Biochemist: What is the target, and where on it does the binder sit?

Structural biologist: It is a DUF3958 family protein from Enterococcus, possibly just one domain of it. The site is a largely helical surface that mixes hydrophobic and charged side chains.

Biochemist: Here is the target sequence: MSNENKTINQWDELSLEERKIENAMDEATEMKRKIARIEDEYEELFAHTTHLAERLDKFSKNESDRYLFEDIQWQIRQKQKDVFHYLEDEKDTLQKELKELEDRDNEIFYEKKKMLVEEEYDGN

And here is the starting design, a 75-residue minibinder: EEEEEEEEEEEEEEEEDSDEAVELAKEAKSLFKRAQKIFKLLFDTGSSPVDDEAFKDLMKILKALMKLAKKAAKQ

Backbone model:
Amino acid sequence: MSNENKTINQWDELSLEERKIENAMDEATEMKRKIARIEDEYEELFAHTTHLAERLDKFSKNESDRYLFEDIQWQIRQKQKDVFHYLEDEKDTLQKELKELEDRDNEIFYEKKKMLVEEEYDGN
Amino acid sequence: EEEEEEEEEEEEEEEEDSDEAVELAKEAKSLFKRAQKIFKLLFDTGSSPVDDEAFKDLMKILKALMKLAKKAAKQ
């Protein structure tokens, strides 16, 4: 295998990978925006749900219902913790993915730059 | 004979205006609809199976709140 043929194939492979990386980074960035929007919506939902549960508790003076209100308020808090833990894990996963993509993109940039310098000195 | 389930979202109209219990029931219904919107956003993100279980549990909580609000509205 000649060095020229190997270099051409390597350039094409890096260019294809570079395009896949760019697409993956765009997708991860869009997902990050969706998660932020979802997080805002959940924050408002849980705030309103907590407030509603408190108002119903105060409105109902039936002592036999008190346990039900305490139980549902506790459940609201637990599900809030579960949801935000899940969202934080998703954000952490996306951030790790973006970092890996950026690192690989930088590697491709330098590899292609090195190939251009080698071509300039060696010629065909 | 082909009955369409149209507009059965219409809850029975209650008489008591300025009734705080009726307002609480309307708020519970609004929160339920908002939760459905959030879950639609989750499906767009391709959420995991754990997210499906959290969805089911949150829906149970909201249904319980709606039931309590309707109970208070009838008192």

Structural biologist: Every structure and binding effect I describe is a model's prediction, not an experimental finding. Each round builds on the best design so far and is compared with it.

Biochemist: Is predicted binding tighter or looser after L65->V?

Structural biologist: Much looser. In the binder's third helix, L65 rests against the target's A53 and I72. With valine, the binder has no reliable placement. Valine is shorter and less comfortable in a helix, so it may fail to fill that hydrophobic space. Leucine stays.

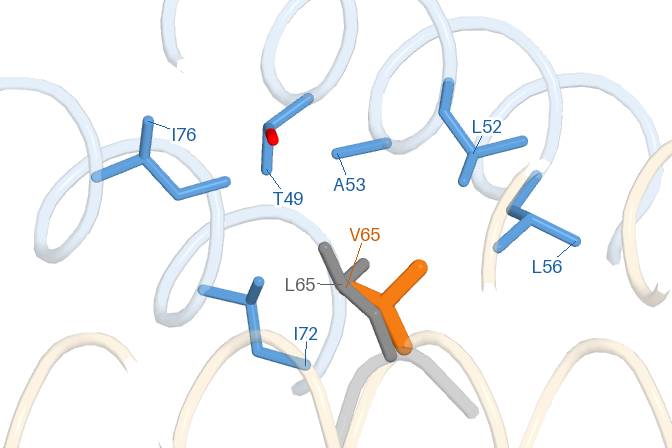
L65->V beside the target's A53 and I72, with the old side chain gray, the new one orange and target residues blue. Throughout, dashed lines are the polar contacts of just the one model drawn; the text follows the consensus of the predictions, so the two can differ.

Biochemist: Tell me whether E20->F affects binding.

Structural biologist: It seems to: predicted binding weakens. E20, in the binder's second helix, lies against the target's F59. An aromatic partner for F59 sounds reasonable, yet the model finds no convincing complex. Losing an acid near the target's R55 may be the cost, and E20 is kept.

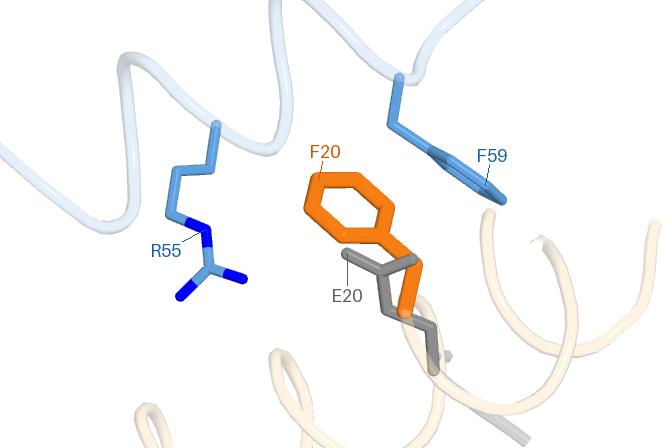
E20->F with the target's R55 and F59.

Biochemist: If A28->F + L31->A + L65->T were made, would binding suffer?

Structural biologist: Yes, it is predicted to. The binder's A28 only grazes the target's L52, while its L31 nestles among the target's L45, H48, T49 and L52. The mutations add bulk at 28, strip it from 31 and make 65 polar. Any could explain why the docking becomes uncertain, and none is kept.

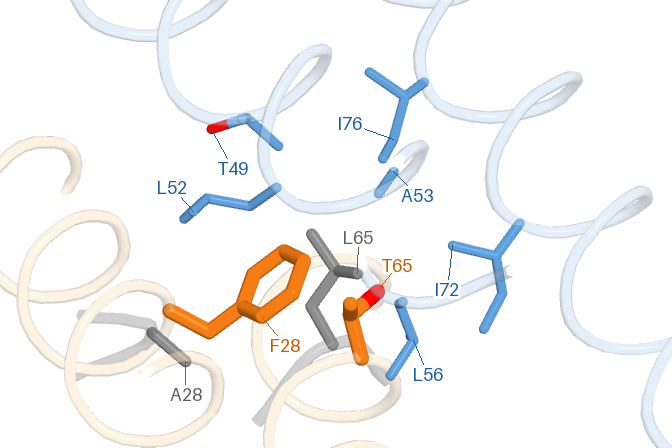
L65->T and A28->F near the target's L52, A53 and I72.

Biochemist: Describe the change in predicted affinity from D51->E + L58->E + A72->V.

Structural biologist: It falls, so these are dropped. Along the binder's third helix, D51 meets the target's Y86, L58 its L45 and F46, and A72 its F59. The mutant has no dependable pose. Burying a charge at 58 is my suspect, but that mutation isn't isolated.

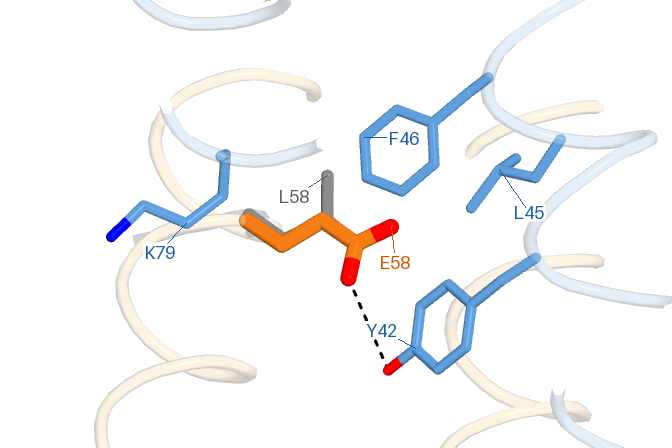
L58->E with the target's Y42, L45, F46 and K79.

Biochemist: Would ordering I38->Y + S48->D + L62->T give me a better binder?

Structural biologist: No, a worse one is predicted, with no clear binding position. The binder's I38 fits against the target's E41, Y42 and L45, its loop residue S48 skims Y86, and its L62 touches T49. Tyrosine might crowd the site, or threonine might give up hydrophobic contact. The starting design remains.

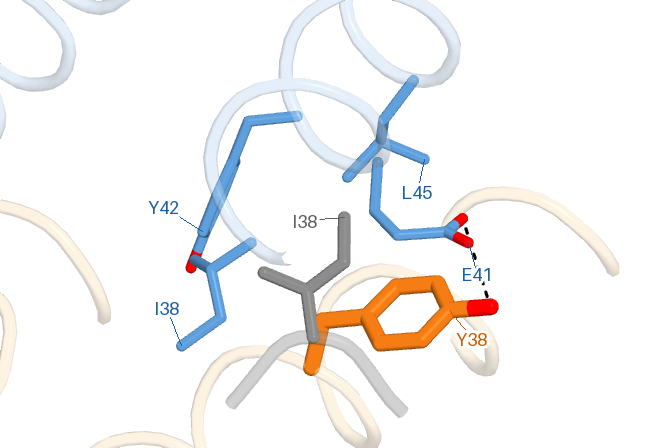
I38->Y among the target's I38, E41, Y42 and L45.

Biochemist: Tighter or looser after E14->A + A28->I + V50->E?

Structural biologist: Much tighter in the model, and this becomes the best design so far. The contacts don't readily explain it. Binder positions 14 and 50 have no lasting target contact before or after, and isoleucine at 28 only brushes the target's L52, as alanine did.

Elsewhere, the binder's E27 gains contact with the target's L52, and its K37 and L41 with E41. Its L24, L42 and D51 let go of the target's L52, Y42 and Y86, respectively. The binder may be settling differently, but no single mutation can take the credit.

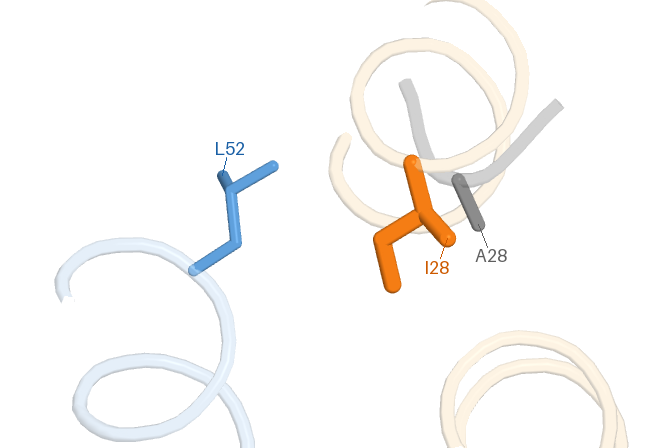
A28->I beside the target's L52.

Biochemist: Tell me whether R34->Y + L41->K + L42->Y affects binding.

Structural biologist: It seems to: predicted binding weakens sharply, and no trustworthy complex emerges. In the current design, the binder's R34 forms a salt bridge with the target's E44 and a hydrogen bond with H48. Its L41 and L42 both cover the target's I38. Removing the arginine's charge and disturbing that hydrophobic cover could each hurt, so all three residues stay.

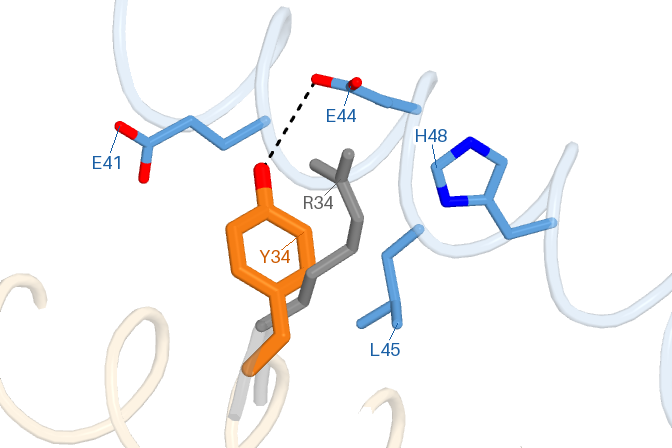
R34->Y with the target's E41, E44, L45 and H48.

Biochemist: If E13->A were made, would binding suffer?

Structural biologist: No, it is expected to hold about steady. Position 13, in the binder's first helix, makes no persistent contact with the target as either residue, which probably explains the indifference. The mutation is not carried forward.

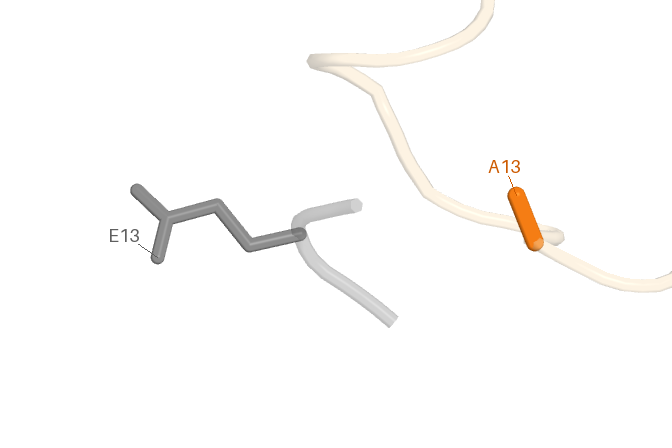
E13->A, with the old binder laid onto the new pose and no target residue close enough to draw.

Biochemist: Describe the change in predicted affinity from E20->W.

Structural biologist: It falls steeply, so E20 stays. In the best design so far, this glutamate both touches the target's F59 and forms a salt bridge with R55. Tryptophan does neither and merely grazes the target's L56. The binder's neighboring A21 and L24 also lose F59 and R55, respectively, and new contacts elsewhere apparently don't compensate.

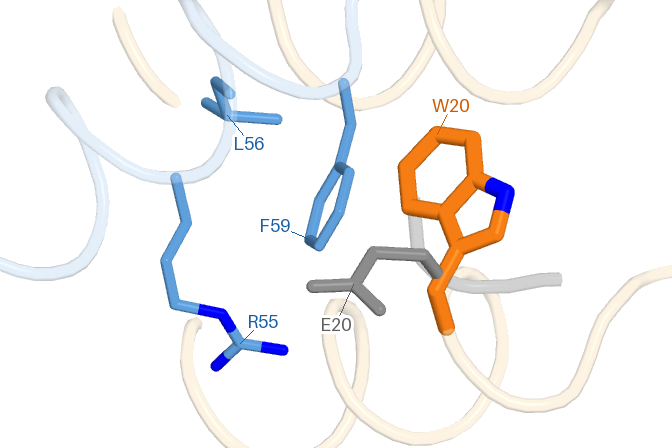
E20->W with the target's R55, L56 and F59.

Biochemist: Would ordering A21->V + L58->I + Q75->N give me a better binder?

Structural biologist: No, a much worse one by prediction. Valine at binder position 21 still meets the target's F59, and the terminal residue 75 remains marginal. Isoleucine at 58 keeps the target's Y42 and F46 but loses L45, despite being leucine's isomer. Shape may matter there, though the mutations can't be separated. None is kept.

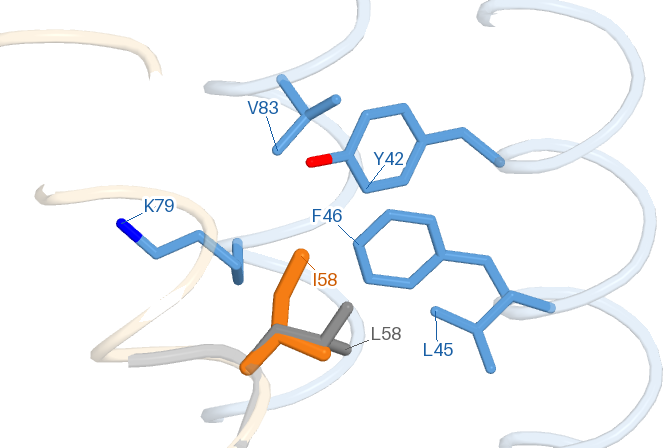
L58->I with the target's Y42, L45 and F46.

Biochemist: Tighter or looser after I38->Y + L58->E + I61->E?

Structural biologist: Far looser, the model says, and it can't place the binder with any certainty. The binder's I61 normally lies across the target's I72, Q75, I76 and K79. Acids at 58 and 61 would be costly to bury against such largely hydrophobic patches, and tyrosine adds bulk at 38. The set is dropped.

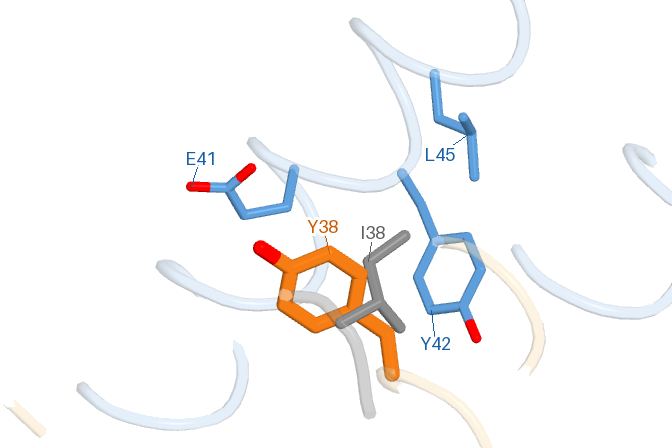
I38->Y with the target's E41, Y42 and L45.

Biochemist: Tell me whether E20->L affects binding.

Structural biologist: It seems to: predicted binding weakens greatly. Leucine keeps contact with the target's F59 but cannot form the salt bridge to R55, and the binder's A21 and L24 again lose contacts. Phenylalanine, tryptophan and leucine all fare worse here, which suggests the acid matters more than hydrophobic bulk. E20 remains.

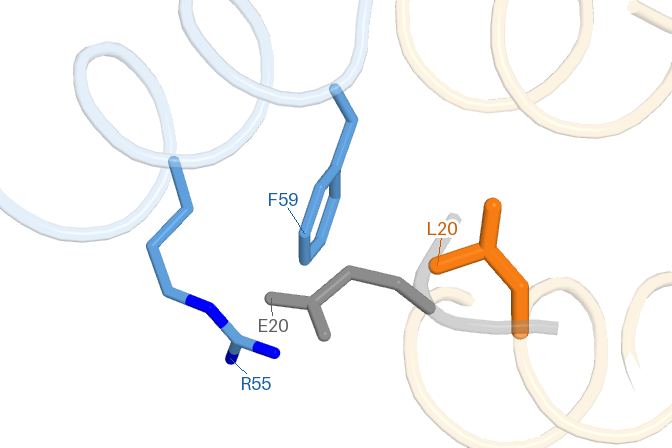
E20->L with the target's R55 and F59.

Biochemist: If R34->T + I38->Y + L65->F were made, would binding suffer?

Structural biologist: Yes, badly, in the prediction, and no well-defined pose survives. Threonine at binder position 34 cannot form the salt bridge to the target's E44, and rings at 38 and 65 may not fit where aliphatic side chains sat. Blame can't be assigned, and nothing is kept.

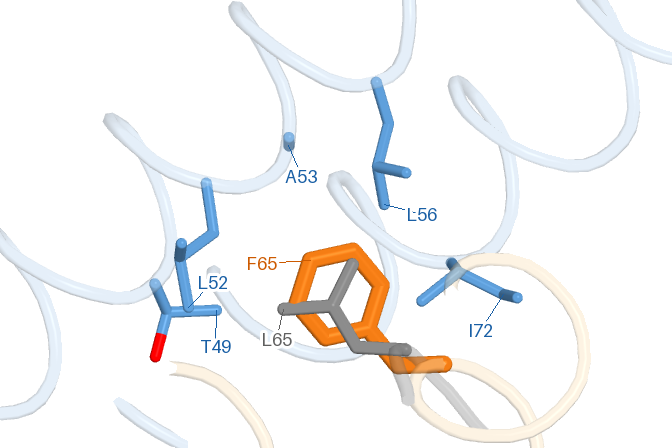
L65->F near the target's L52, A53, L56 and I72.

Biochemist: Describe the change in predicted affinity from L31->K + R34->P + L58->Y.

Structural biologist: It drops a long way. Of the target contacts made by the binder's L31, lysine keeps only H48. Proline at 34 loses the arginine's contacts and may distort the helix. Tyrosine at 58 gives up the target's Y42 and gains a hydrogen bond to T49, which doesn't rescue the set. The best design so far is unchanged.

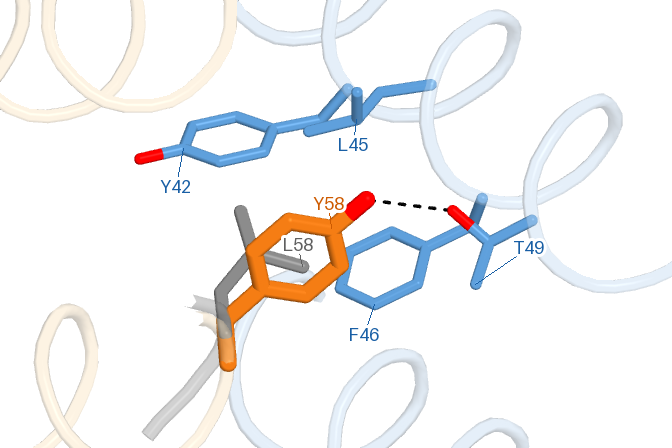
L58->Y with the target's Y42, L45, F46 and T49.

Biochemist: Would ordering L31->Y + F55->Y + A73->G give me a better binder?

Structural biologist: No, it is predicted to be far worse, with its position on the target unresolved. The binder's F55 and A73 hardly reach the target's Y42 and F59, respectively, so crowding at the well-packed 31 is a natural suspect. Glycine could also loosen the third helix. These are dropped too.

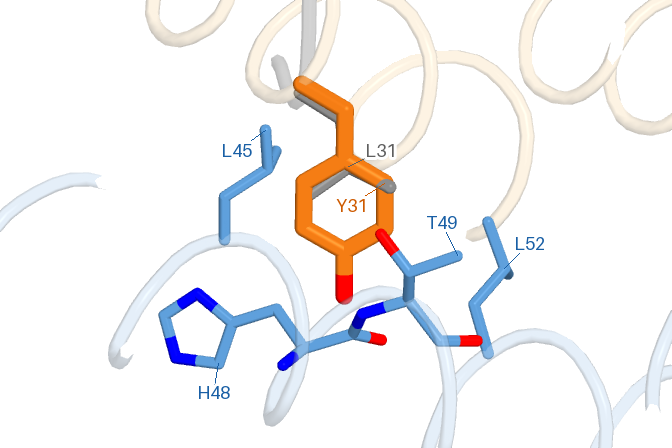
L31->Y with the target's L45, H48, T49 and L52.

Biochemist: Tighter or looser after K71->L?

Structural biologist: Much looser, as modelled. Near the end of the binder's third helix, K71 forms a salt bridge with the target's D65. Leucine only skims that aspartate and the target's L68, and the binder's distant D44 and T45 lose contact with the target's K34. The charge pair seems to help anchor this end, so lysine stays.

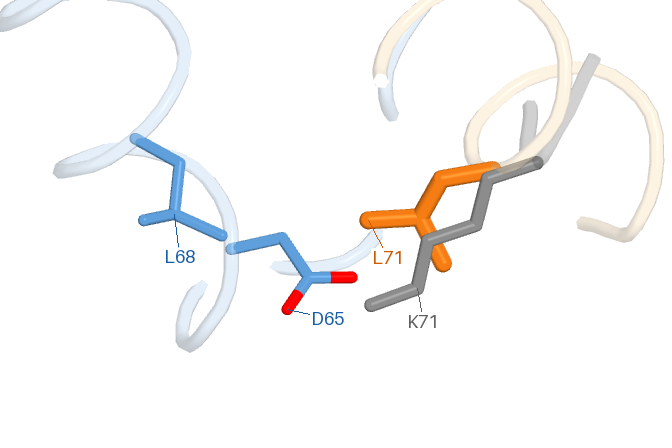
K71->L with the target's D65 and L68.

Biochemist: Tell me whether I38->V affects binding.

Structural biologist: It seems to: predicted binding weakens considerably. Valine, one carbon smaller, still touches the target's E41 and Y42 but no longer reaches L45. The binder's R34 and K37 also lose their salt bridges to the target's E44 and E41. Since every set containing tyrosine here also fares worse, I infer a close fit for isoleucine, which is retained.

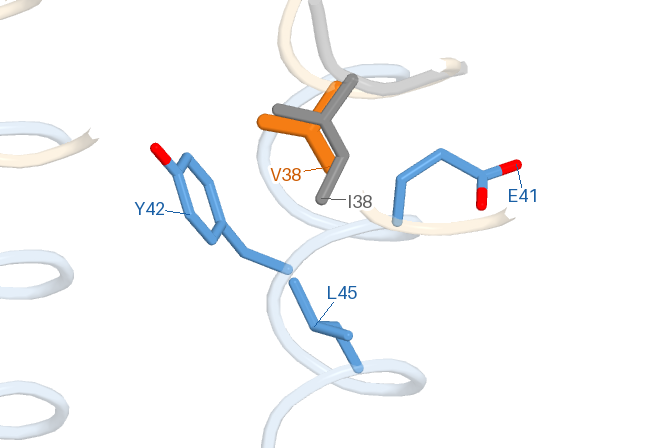
I38->V with the target's E41, Y42 and L45.

Biochemist: If D51->L were made, would binding suffer?

Structural biologist: No, it is predicted to improve, and this becomes the best design so far. The aspartate, early in the binder's third helix, has no stable target contact, whereas leucine settles against the target's Y86 and L87. It probably adds hydrophobic contact while removing an acid near the target's E90. The binder's E50 also picks up the target's Y86, its T45 gains I38, and its E27 forms a hydrogen bond with H48.

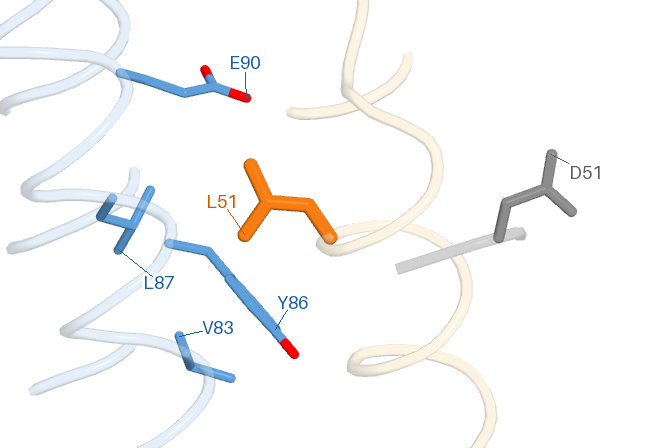
D51->L with the target's V83, Y86, L87 and E90, the old binder laid onto the new pose.

Biochemist: Describe the change in predicted affinity from L51->V + I61->V + K71->D.

Structural biologist: It falls substantially. Valine at binder position 51 keeps the target's Y86 but loses L87, and valine at 61 loses the target's I72 and K79. Aspartate at 71 gives up the salt bridge to the target's D65 and may repel it. Each could contribute, and none is carried forward.

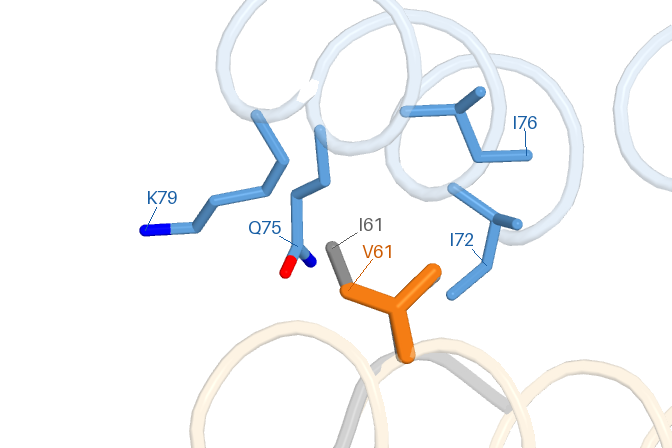
I61->V with the target's I72, Q75, I76 and K79.

Biochemist: Which design is best overall?

Structural biologist: The one carrying E14->A + A28->I + V50->E + D51->L. It is predicted to bind far better than the starting design, with a well-defined interface.

Its sequence is: EEEEEEEEEEEEEAEEDSDEAVELAKEIKSLFKRAQKIFKLLFDTGSSPELDEAFKDLMKILKALMKLAKKAAKQ

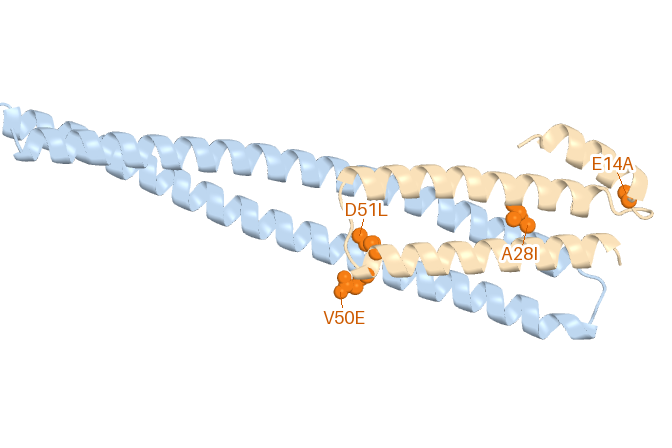
The whole final complex, with the target pale blue, the binder pale orange and side chains that differ from the start as orange spheres.

Biochemist: So what does this target want from a binder?

Structural biologist: The predictions favor well-fitted aliphatic side chains along the binder's second and third helices. Single mutations support isoleucine at 38 against the target's Y42 and L45, leucine at 65 against A53 and I72, and leucine at 51 against Y86 and L87. The binder's L31, L41, L58 and I61 also carry the modelled interface, though they change only in combinations. Its A14, I28 and E50 are favored as a group.

Around that core, the predictions favor complementary charges, especially the binder's E20 with the target's R55 and its K71 with D65. The binder's E27, K37 and D57 add salt bridges to the target's R55, E41 and K79, respectively.

They argue against shortening the binder's I38 or L65 to valine, and against trading E20 or K71 for hydrophobic residues. Less certainly, since the evidence comes from combined mutations, they argue against putting charges or bulky rings into the hydrophobic core.